# Residue replacements in a nanobody against a HicB-like antitoxin

The target is a HicB-like antitoxin domain-containing protein from Chloroflexota.

Target sequence: MKYTIIIEKGRESGYVAYAPALKGCVSQGKTKTEALKNIKEAMEAYIEALLEDGLPVPTDVGKDTVELEVAAK

Starting nanobody, numbered sequentially along the chain: EVQLLESGGGEVQPGGSLRLSCAASGFTFSTWSMSWYRQAPGKQREWVSTISYDGSTYYAESVKGRFTISRDNAKNTLYLQMSSLRAEDTAVYYCAKFRSPAFIFSPEPIVMGYWGQGTLVTVKP

Predicted complex (target, then binder):
């Protein structure tokens, strides 16, 4: 399965990564590469927990992202 | 074997304070984020607070400003300092450990792999 990941700078240093499709699935790393590795591990644990409980696994199927330019007041 | 043992619950008057403790064993405490949850009679277990392995703290809106989560990695102990207690804070409070050390924060109970037995906090009407 493929998921969209958002990576942003952490509060003090490093990076925070999260998967919008998986509510509350958040990880971090001191580099973008490390944060990606850690969010992948977190997502696998999250999905495993959903499957163990017989719950549906959210996906990004049929979702797109777009950029819009808007005027700021 | 992972063990989480809560203590410090009891009865308190409205506006009072309590400090909860959670003694942890069976894992490398300092590398794991930890959470407090609570469950009032007849209600679902709800997230209260999380402290990540790097010390960052997160709070449910209903307790923000009144509760303080902390940890002592040398003693393998998680804390919850509760102040300005209200009747609605009456619940069994649970210490929880994430399913994976990769999590830093989540209010979702599905991501918790281990739970303590709970300690009862009663705020008198």
């Amino acid at each position: 399965m493929k998921y969209t990941i958002i990576i942003e700078k952490g509060r003090e240093s490093g990076y925070v990564a999260y998967a919008p499709a998986l509510k509350g699935c958040v990880s971090q790393g001191k580099t973008k590469t490390e944060a990606l590795k850690n969010i992948k591990e977190a997502m696998e644990a999250y999905i495993e927990a959903l499957l163990e409980d017989g719950l549906p696994v959210p996906t990004d199927v049929g979702k797109d992202t777009v950029e819009l330019e808007v005027a700021a007041k | 074997e992972v063990q989480l043992l809560e203590s410090g619950g009891g009865e308190v008057q409205p506006g009072g304070s309590l400090r909860l403790s959670c003694a942890a064993s069976g894992f490398t405490f300092s590398t794991w984020s930890m959470s407090w949850y609570r469950q009032a009679p007849g209600k679902q277990r709800e997230w209260v607070s999380t402290i990540s392995y790097d010390g960052s703290t997160y709070y449910a809106e209903s307790v923000k400003g009144r509760f303080t989560i902390s940890r002592d990695n040398a003693k393998n102990t998680l804390y919850l300092q509760m102040s300005s207690l209200r009747a609605e804070d009456t619940a069994v409070y649970y210490c929880a450990k994430f399913r994976s050390p990769a999590f830093i924060f989540s209010p979702e109970p599905i991501v918790m792999g281990y739970w303590g037995q709970g300690t009862l906090v009663t705020v008198k009407p």

All structures and binding effects described here are computed predictions rather than measurements.

## Trial 1: R99W

The first replacement exchanges arginine for tryptophan in the binder's CDR3 loop. The starting design cannot be placed reliably on the target, so the contacts of R99 are unknown. The variant comes out behind in the prediction. Its placement is also uncertain, leaving the loss unexplained, and the starting design remains the current lead.

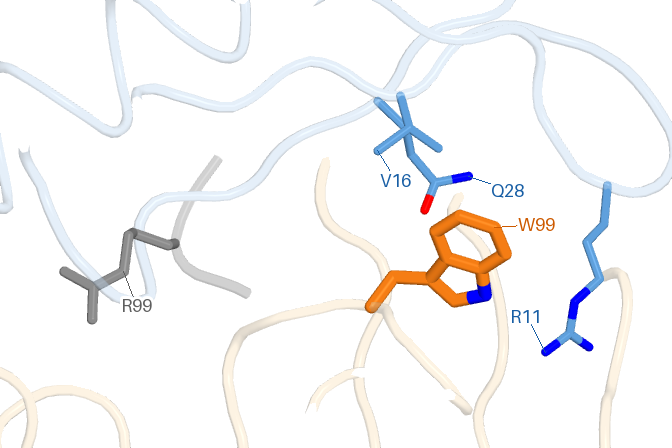
R99W is shown with the old binder laid onto the new pose, the old side chain in gray, the new one in orange and target residues R11, V16 and Q28 in blue. The close-ups each come from a single predicted structure, whose polar contacts are dashed; only those that persist from model to model count as bonds in the text.

## Trial 2: R99V

The same arginine now becomes valine, which is short and branched. This is predicted to be deleterious, and no dependable pose emerges. Since large and small hydrophobic residues both fall short, arginine's charge may matter.

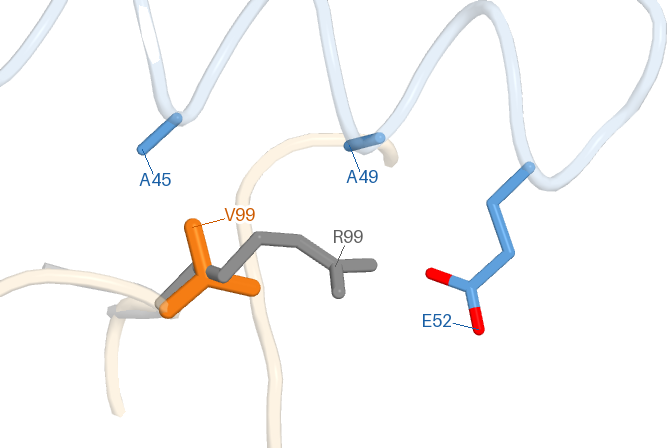
R99V is shown with target residues A45, A49 and E52.

## Trial 3: A102I

Further along CDR3, A102, whose partners are likewise unknown, grows into isoleucine. The variant is expected to be a weaker binder than the current lead. The complex stays too uncertain to show whether the extra bulk is responsible.

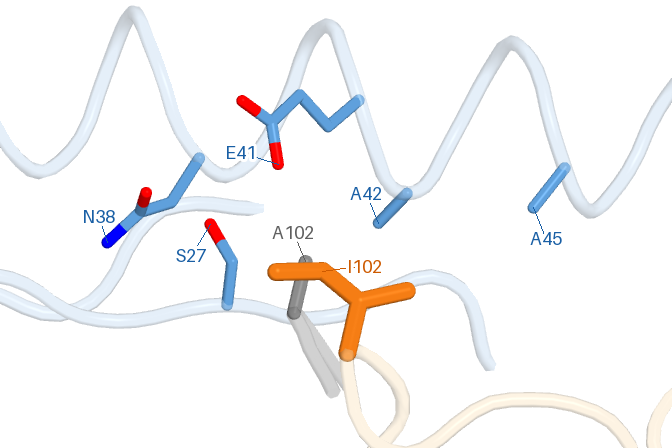
A102I appears with target residues S27, N38, E41, A42 and A45.

## Trial 4: S56G/E108Y

This pair removes a serine side chain in CDR2 and trades a CDR3 acid for an aromatic ring. Neither original residue has assignable contacts. The combination is predicted to be neutral and is not kept. The pose remains unresolved, and two negligible effects cannot be distinguished from two that cancel.

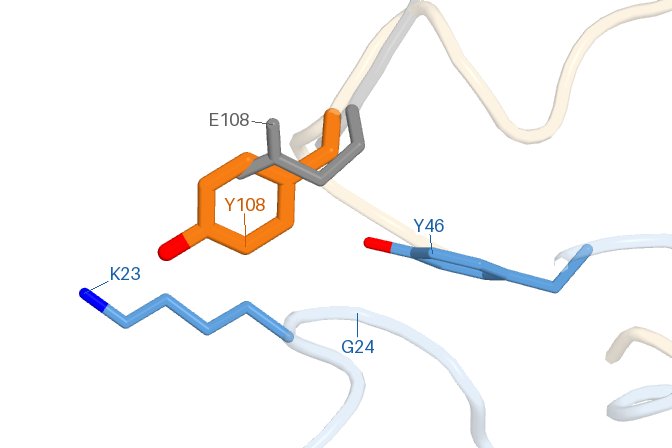
E108Y is drawn with target residues K23, G24 and Y46.

## Trial 5: Y58N

In CDR2, Y58, also without known partners, gives way to the smaller, polar asparagine. Predicted binding is essentially unchanged, so the current lead stays. There is no trustworthy interface from which to read a reason.

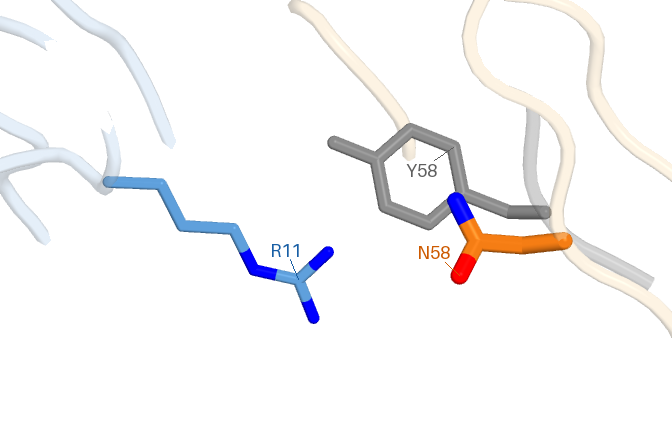
Y58N is shown with target residue R11.

## Trial 6: S56Q/R99M

Binder S56 lengthens to glutamine while R99 becomes methionine, long and flexible but uncharged. Their original contacts are undefined. The pair comes out behind in the prediction, again without a settled pose. This fits a preference for arginine at 99, although S56Q could also contribute.

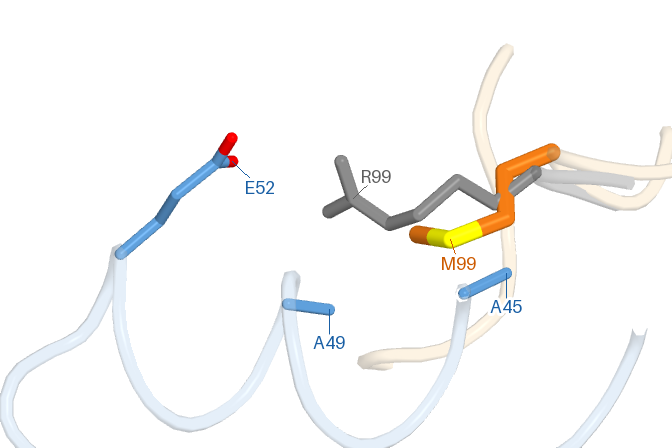
R99M appears with target residues A45, A49 and E52.

## Trial 7: Y53N/I104P

Asparagine replaces Y53 in CDR2 and proline replaces I104 in CDR3, two more residues with undetermined contacts. Together they are predicted to be deleterious, and the starting design is retained. Proline restricts the backbone and lacks an amide hydrogen to donate, but the placement is unreliable and neither replacement can be singled out.

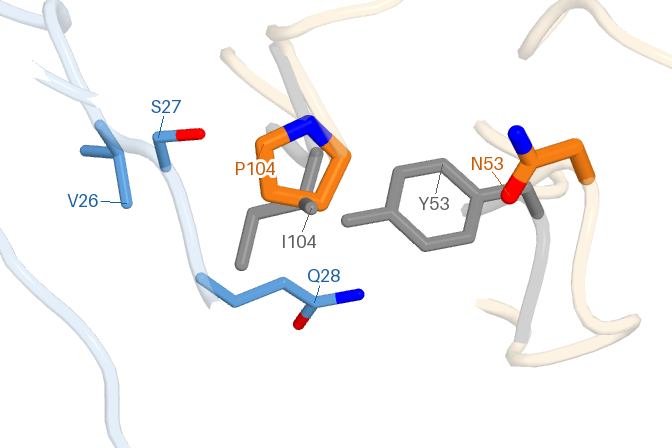
Y53N/I104P is drawn with target residues V26, S27 and Q28.

## Trial 8: I104A

Binder I104, still without defined partners, is trimmed to alanine. The variant is expected to be a much stronger binder and becomes the current lead.

The nanobody now takes up a well-defined position. Its A104 makes a backbone-to-backbone hydrogen bond with target V26 and rests against S27 and Q28 of the same strand. Such pairing requires the two main chains to approach closely. Isoleucine branches right beside its backbone, and that shape may have obstructed the approach.

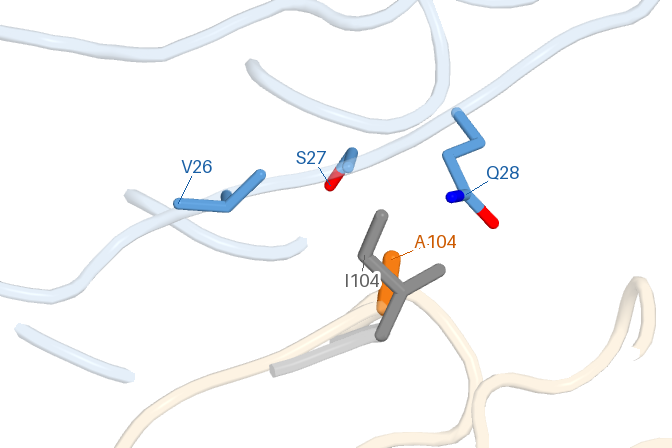
I104A is shown with target residues V26, S27 and Q28.

## Trial 9: Y53T

Threonine replaces binder Y53, which lies against target Q28 and hydrogen bonds to its backbone. The prediction puts this variant behind the current lead.

T53 only grazes Q28, and binder Y58 also loses its hydrogen bond to that residue. A new contact between binder F103 and target C25 does not compensate. Threonine keeps a hydroxyl group but probably lacks the reach that tyrosine's ring provides.

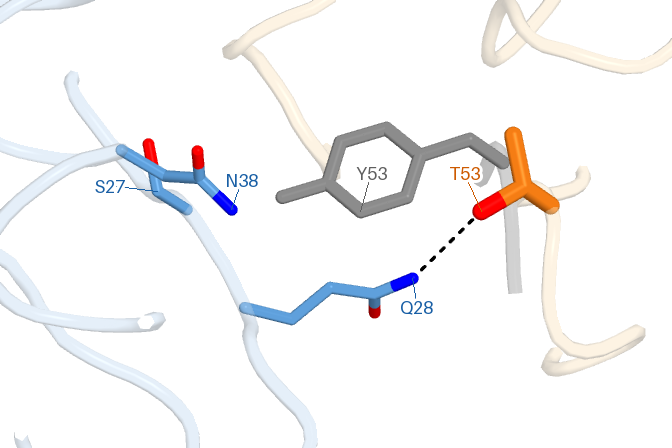
Y53T appears with target residues S27, Q28 and N38.

## Trial 10: A104D

Binder A104, paired with the backbone of target V26 and touching S27 and Q28, becomes aspartate. This is predicted to be strongly deleterious, so alanine stays.

The binder no longer has a reliable placement. One plausible cause is the cost of stripping water from a carboxylate and holding it against the strand without a suitable partner.

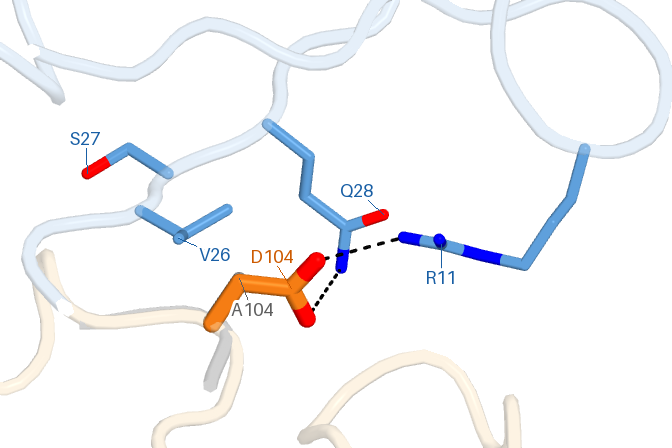
A104D is drawn with target residues R11, V26, S27 and Q28.

## Trial 11: S33A/A104Y

In CDR1, S33, which has no persistent target contact, becomes alanine, while A104 on the target's V26–Q28 strand becomes tyrosine. The pair comes out ahead in the prediction, and both replacements enter the current lead.

Y104 preserves alanine's hydrogen bond and contacts and adds packing against target V26, whereas A33 still makes no lasting contact. Elsewhere, binder F103 gains contact with target C25, and the interactions with target Q28 rearrange. Binder S52 loses its hydrogen bond there, and Y53 trades its packing and its bond to the Q28 backbone for a different hydrogen bond to that residue.

Position 104 evidently has room for a large side chain. The ring's added surface is a reasonable explanation for the gain, but S33A is never tested alone and may share the credit.

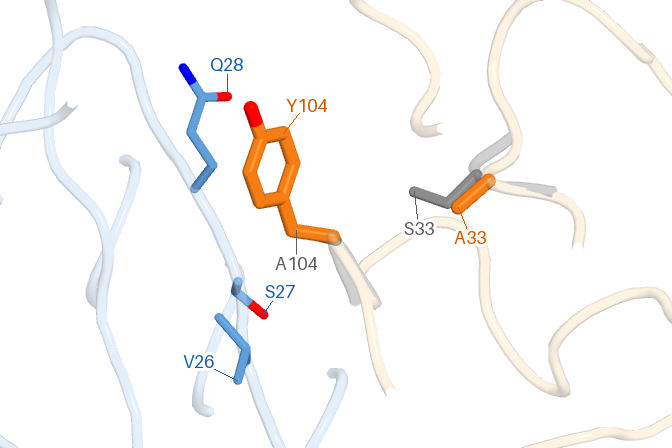
S33A/A104Y is shown with target residues V26, S27 and Q28.

## Trial 12: Y104E

Glutamate takes the place of binder Y104, which covers target V26, S27 and Q28. A far weaker binder is expected, and tyrosine is kept.

As with aspartate, the defined pose disappears. An extra methylene does not rescue the acid, which suggests that negative charge itself suits this site poorly.

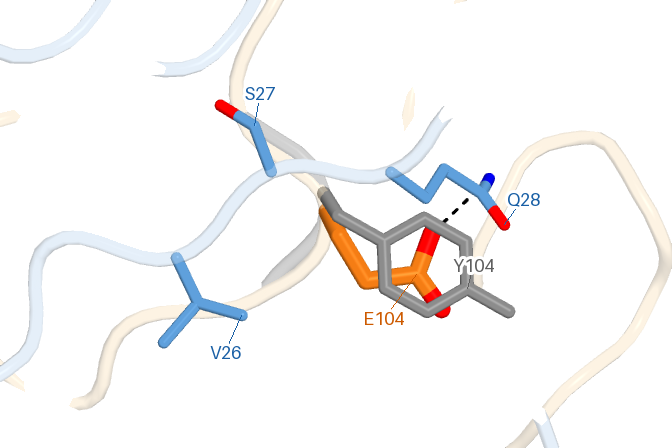
Y104E appears with target residues V26, S27 and Q28.

## Trial 13: F105W

The next CDR3 residue, F105, only brushes target G24 and V26, and here it becomes tryptophan. The replacement is predicted to be beneficial and joins the current lead.

W105 sits against target V26. Its larger, two-ring side chain probably reaches hydrophobic surface on the valine that phenylalanine leaves mostly uncovered.

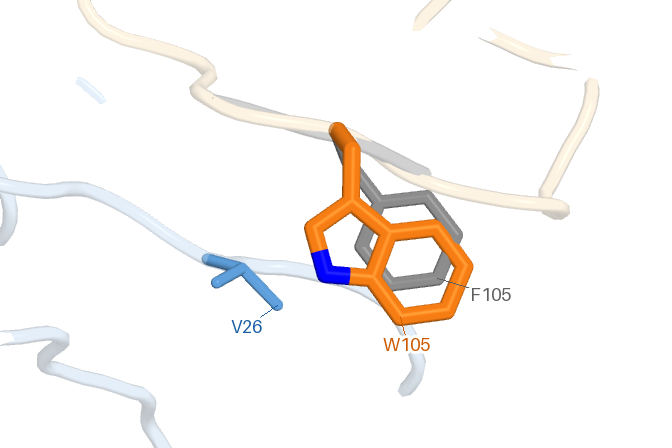
F105W is drawn with target residue V26.

## Trial 14: R99Y

In the current lead, R99 lies against target A49 and forms a salt bridge with E52, both in a helix. Changing it to tyrosine is predicted to be deleterious, so arginine remains.

Y99 keeps the A49 contact but cannot form the salt bridge. Arginine appears to do two jobs, packing with its hydrocarbon stem and pairing with its charged tip. This agrees with the earlier uncharged replacements at 99, though those lack interpretable poses.

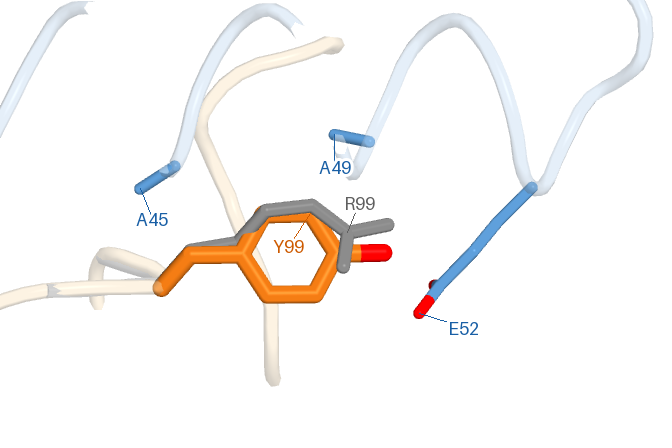
R99Y is shown with target residues A45, A49 and E52.

## Trial 15: Y53S/W105F

Binder Y53, hydrogen bonded to target Q28, shrinks to serine, and W105, resting on target V26, reverts to phenylalanine. The variant comes out far behind in the prediction and is dropped.

S53 has no sustained contact, and F105 again only skims target G24 and V26. Both losses probably count, since the reversion undoes the gain of trial 13 and shortening residue 53 is unfavorable on its own in trial 9.

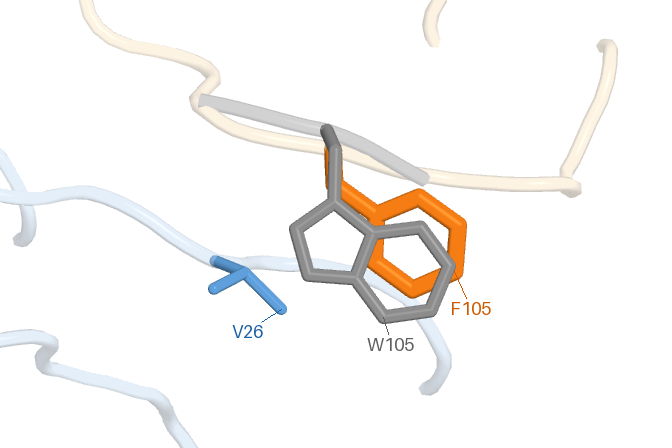
W105F appears with target residue V26.

## Trial 16: F103L

Leucine replaces F103 in CDR3, whose ring contacts target loop residue C25 and helical residues A42, A45 and Y46. The result is expected to be a much weaker binder, leaving the current lead unchanged.

L103 retains C25 and A42 but loses A45 and Y46. Hydrophobicity alone seems insufficient here, as spanning this patch probably takes the length and flat face of the ring.

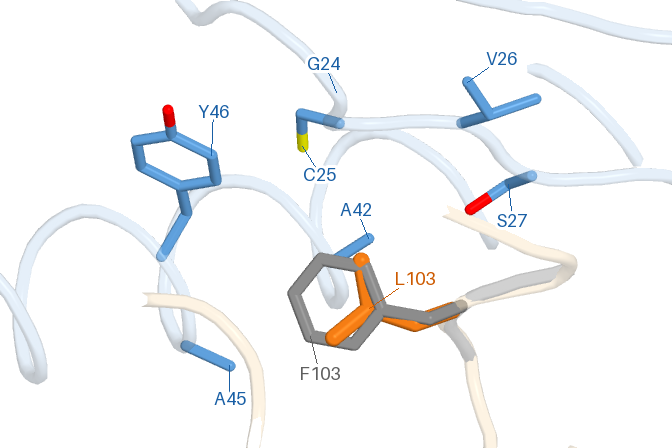
F103L is drawn with target residues including C25, A42, A45 and Y46.

## Trial 17: A102N/Y104V

Binder A102 hydrogen bonds through its backbone to target S27 and nestles against helical residues N38, E41 and A42. It becomes asparagine, while Y104, lying along target V26–Q28, becomes valine. The pair is predicted to be strongly deleterious and is not carried forward.

No reliable pose survives to show why. Asparagine may crowd the space that alanine fills, and valine restores the branching near the backbone that isoleucine has. Either or both could be responsible.

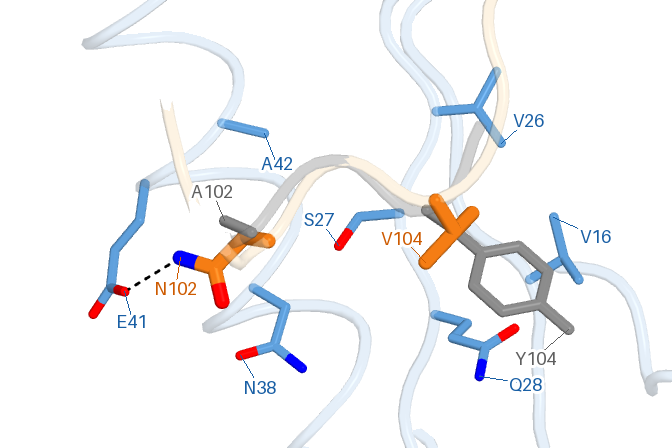
A102N/Y104V is shown with target residues including V26, S27, Q28, N38, E41 and A42.

## The final design and what the target favors

The best design is the one from trial 13, which carries S33A/I104Y/F105W relative to the start. It has a confidently modelled interface and is expected to be a far stronger binder than the starting nanobody.

Final sequence: EVQLLESGGGEVQPGGSLRLSCAASGFTFSTWAMSWYRQAPGKQREWVSTISYDGSTYYAESVKGRFTISRDNAKNTLYLQMSSLRAEDTAVYYCAKFRSPAFYWSPEPIVMGYWGQGTLVTVKP

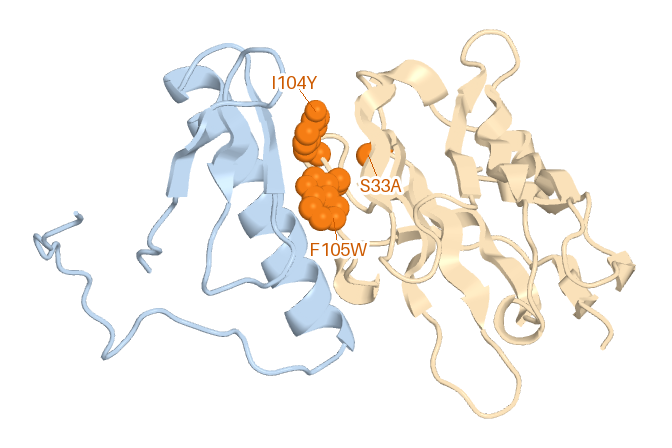
The whole final complex is shown with the target in pale blue, the binder in pale orange and the side chains changed by S33A/I104Y/F105W as orange spheres.

The predictions favor a CDR3 that pairs with the target's V26–Q28 strand while covering the neighboring helix. Binder positions 102 to 105 form the center of this interface. The preferred residues are a small alanine at 102, phenylalanine at 103 to bridge loop and helix, and tryptophan at 105 to cover target V26. At 104, alanine and tyrosine both support the backbone hydrogen bond, with tyrosine present in the best design.

Around this center, the predictions favor arginine at 99 to pair with target E52 and tyrosine at 53 to reach target Q28. The final model also has binder S106 bonded to the backbone of target G24, binder E108 in a salt bridge with target K23, and binder Y58 against target R11. Binder I110 and V111 cover target Y46, with I110 extending to A49 and L50. No trial on a well-placed design tests how much these outer contacts matter.

The replacements to avoid, by these predictions, are acids at 104, uncharged residues at 99, and smaller side chains at 53, 103 or 105. Extra bulk at 102 and isoleucine at 104 also look unfavorable, as do valine and proline at 104, although those two are seen only alongside other replacements.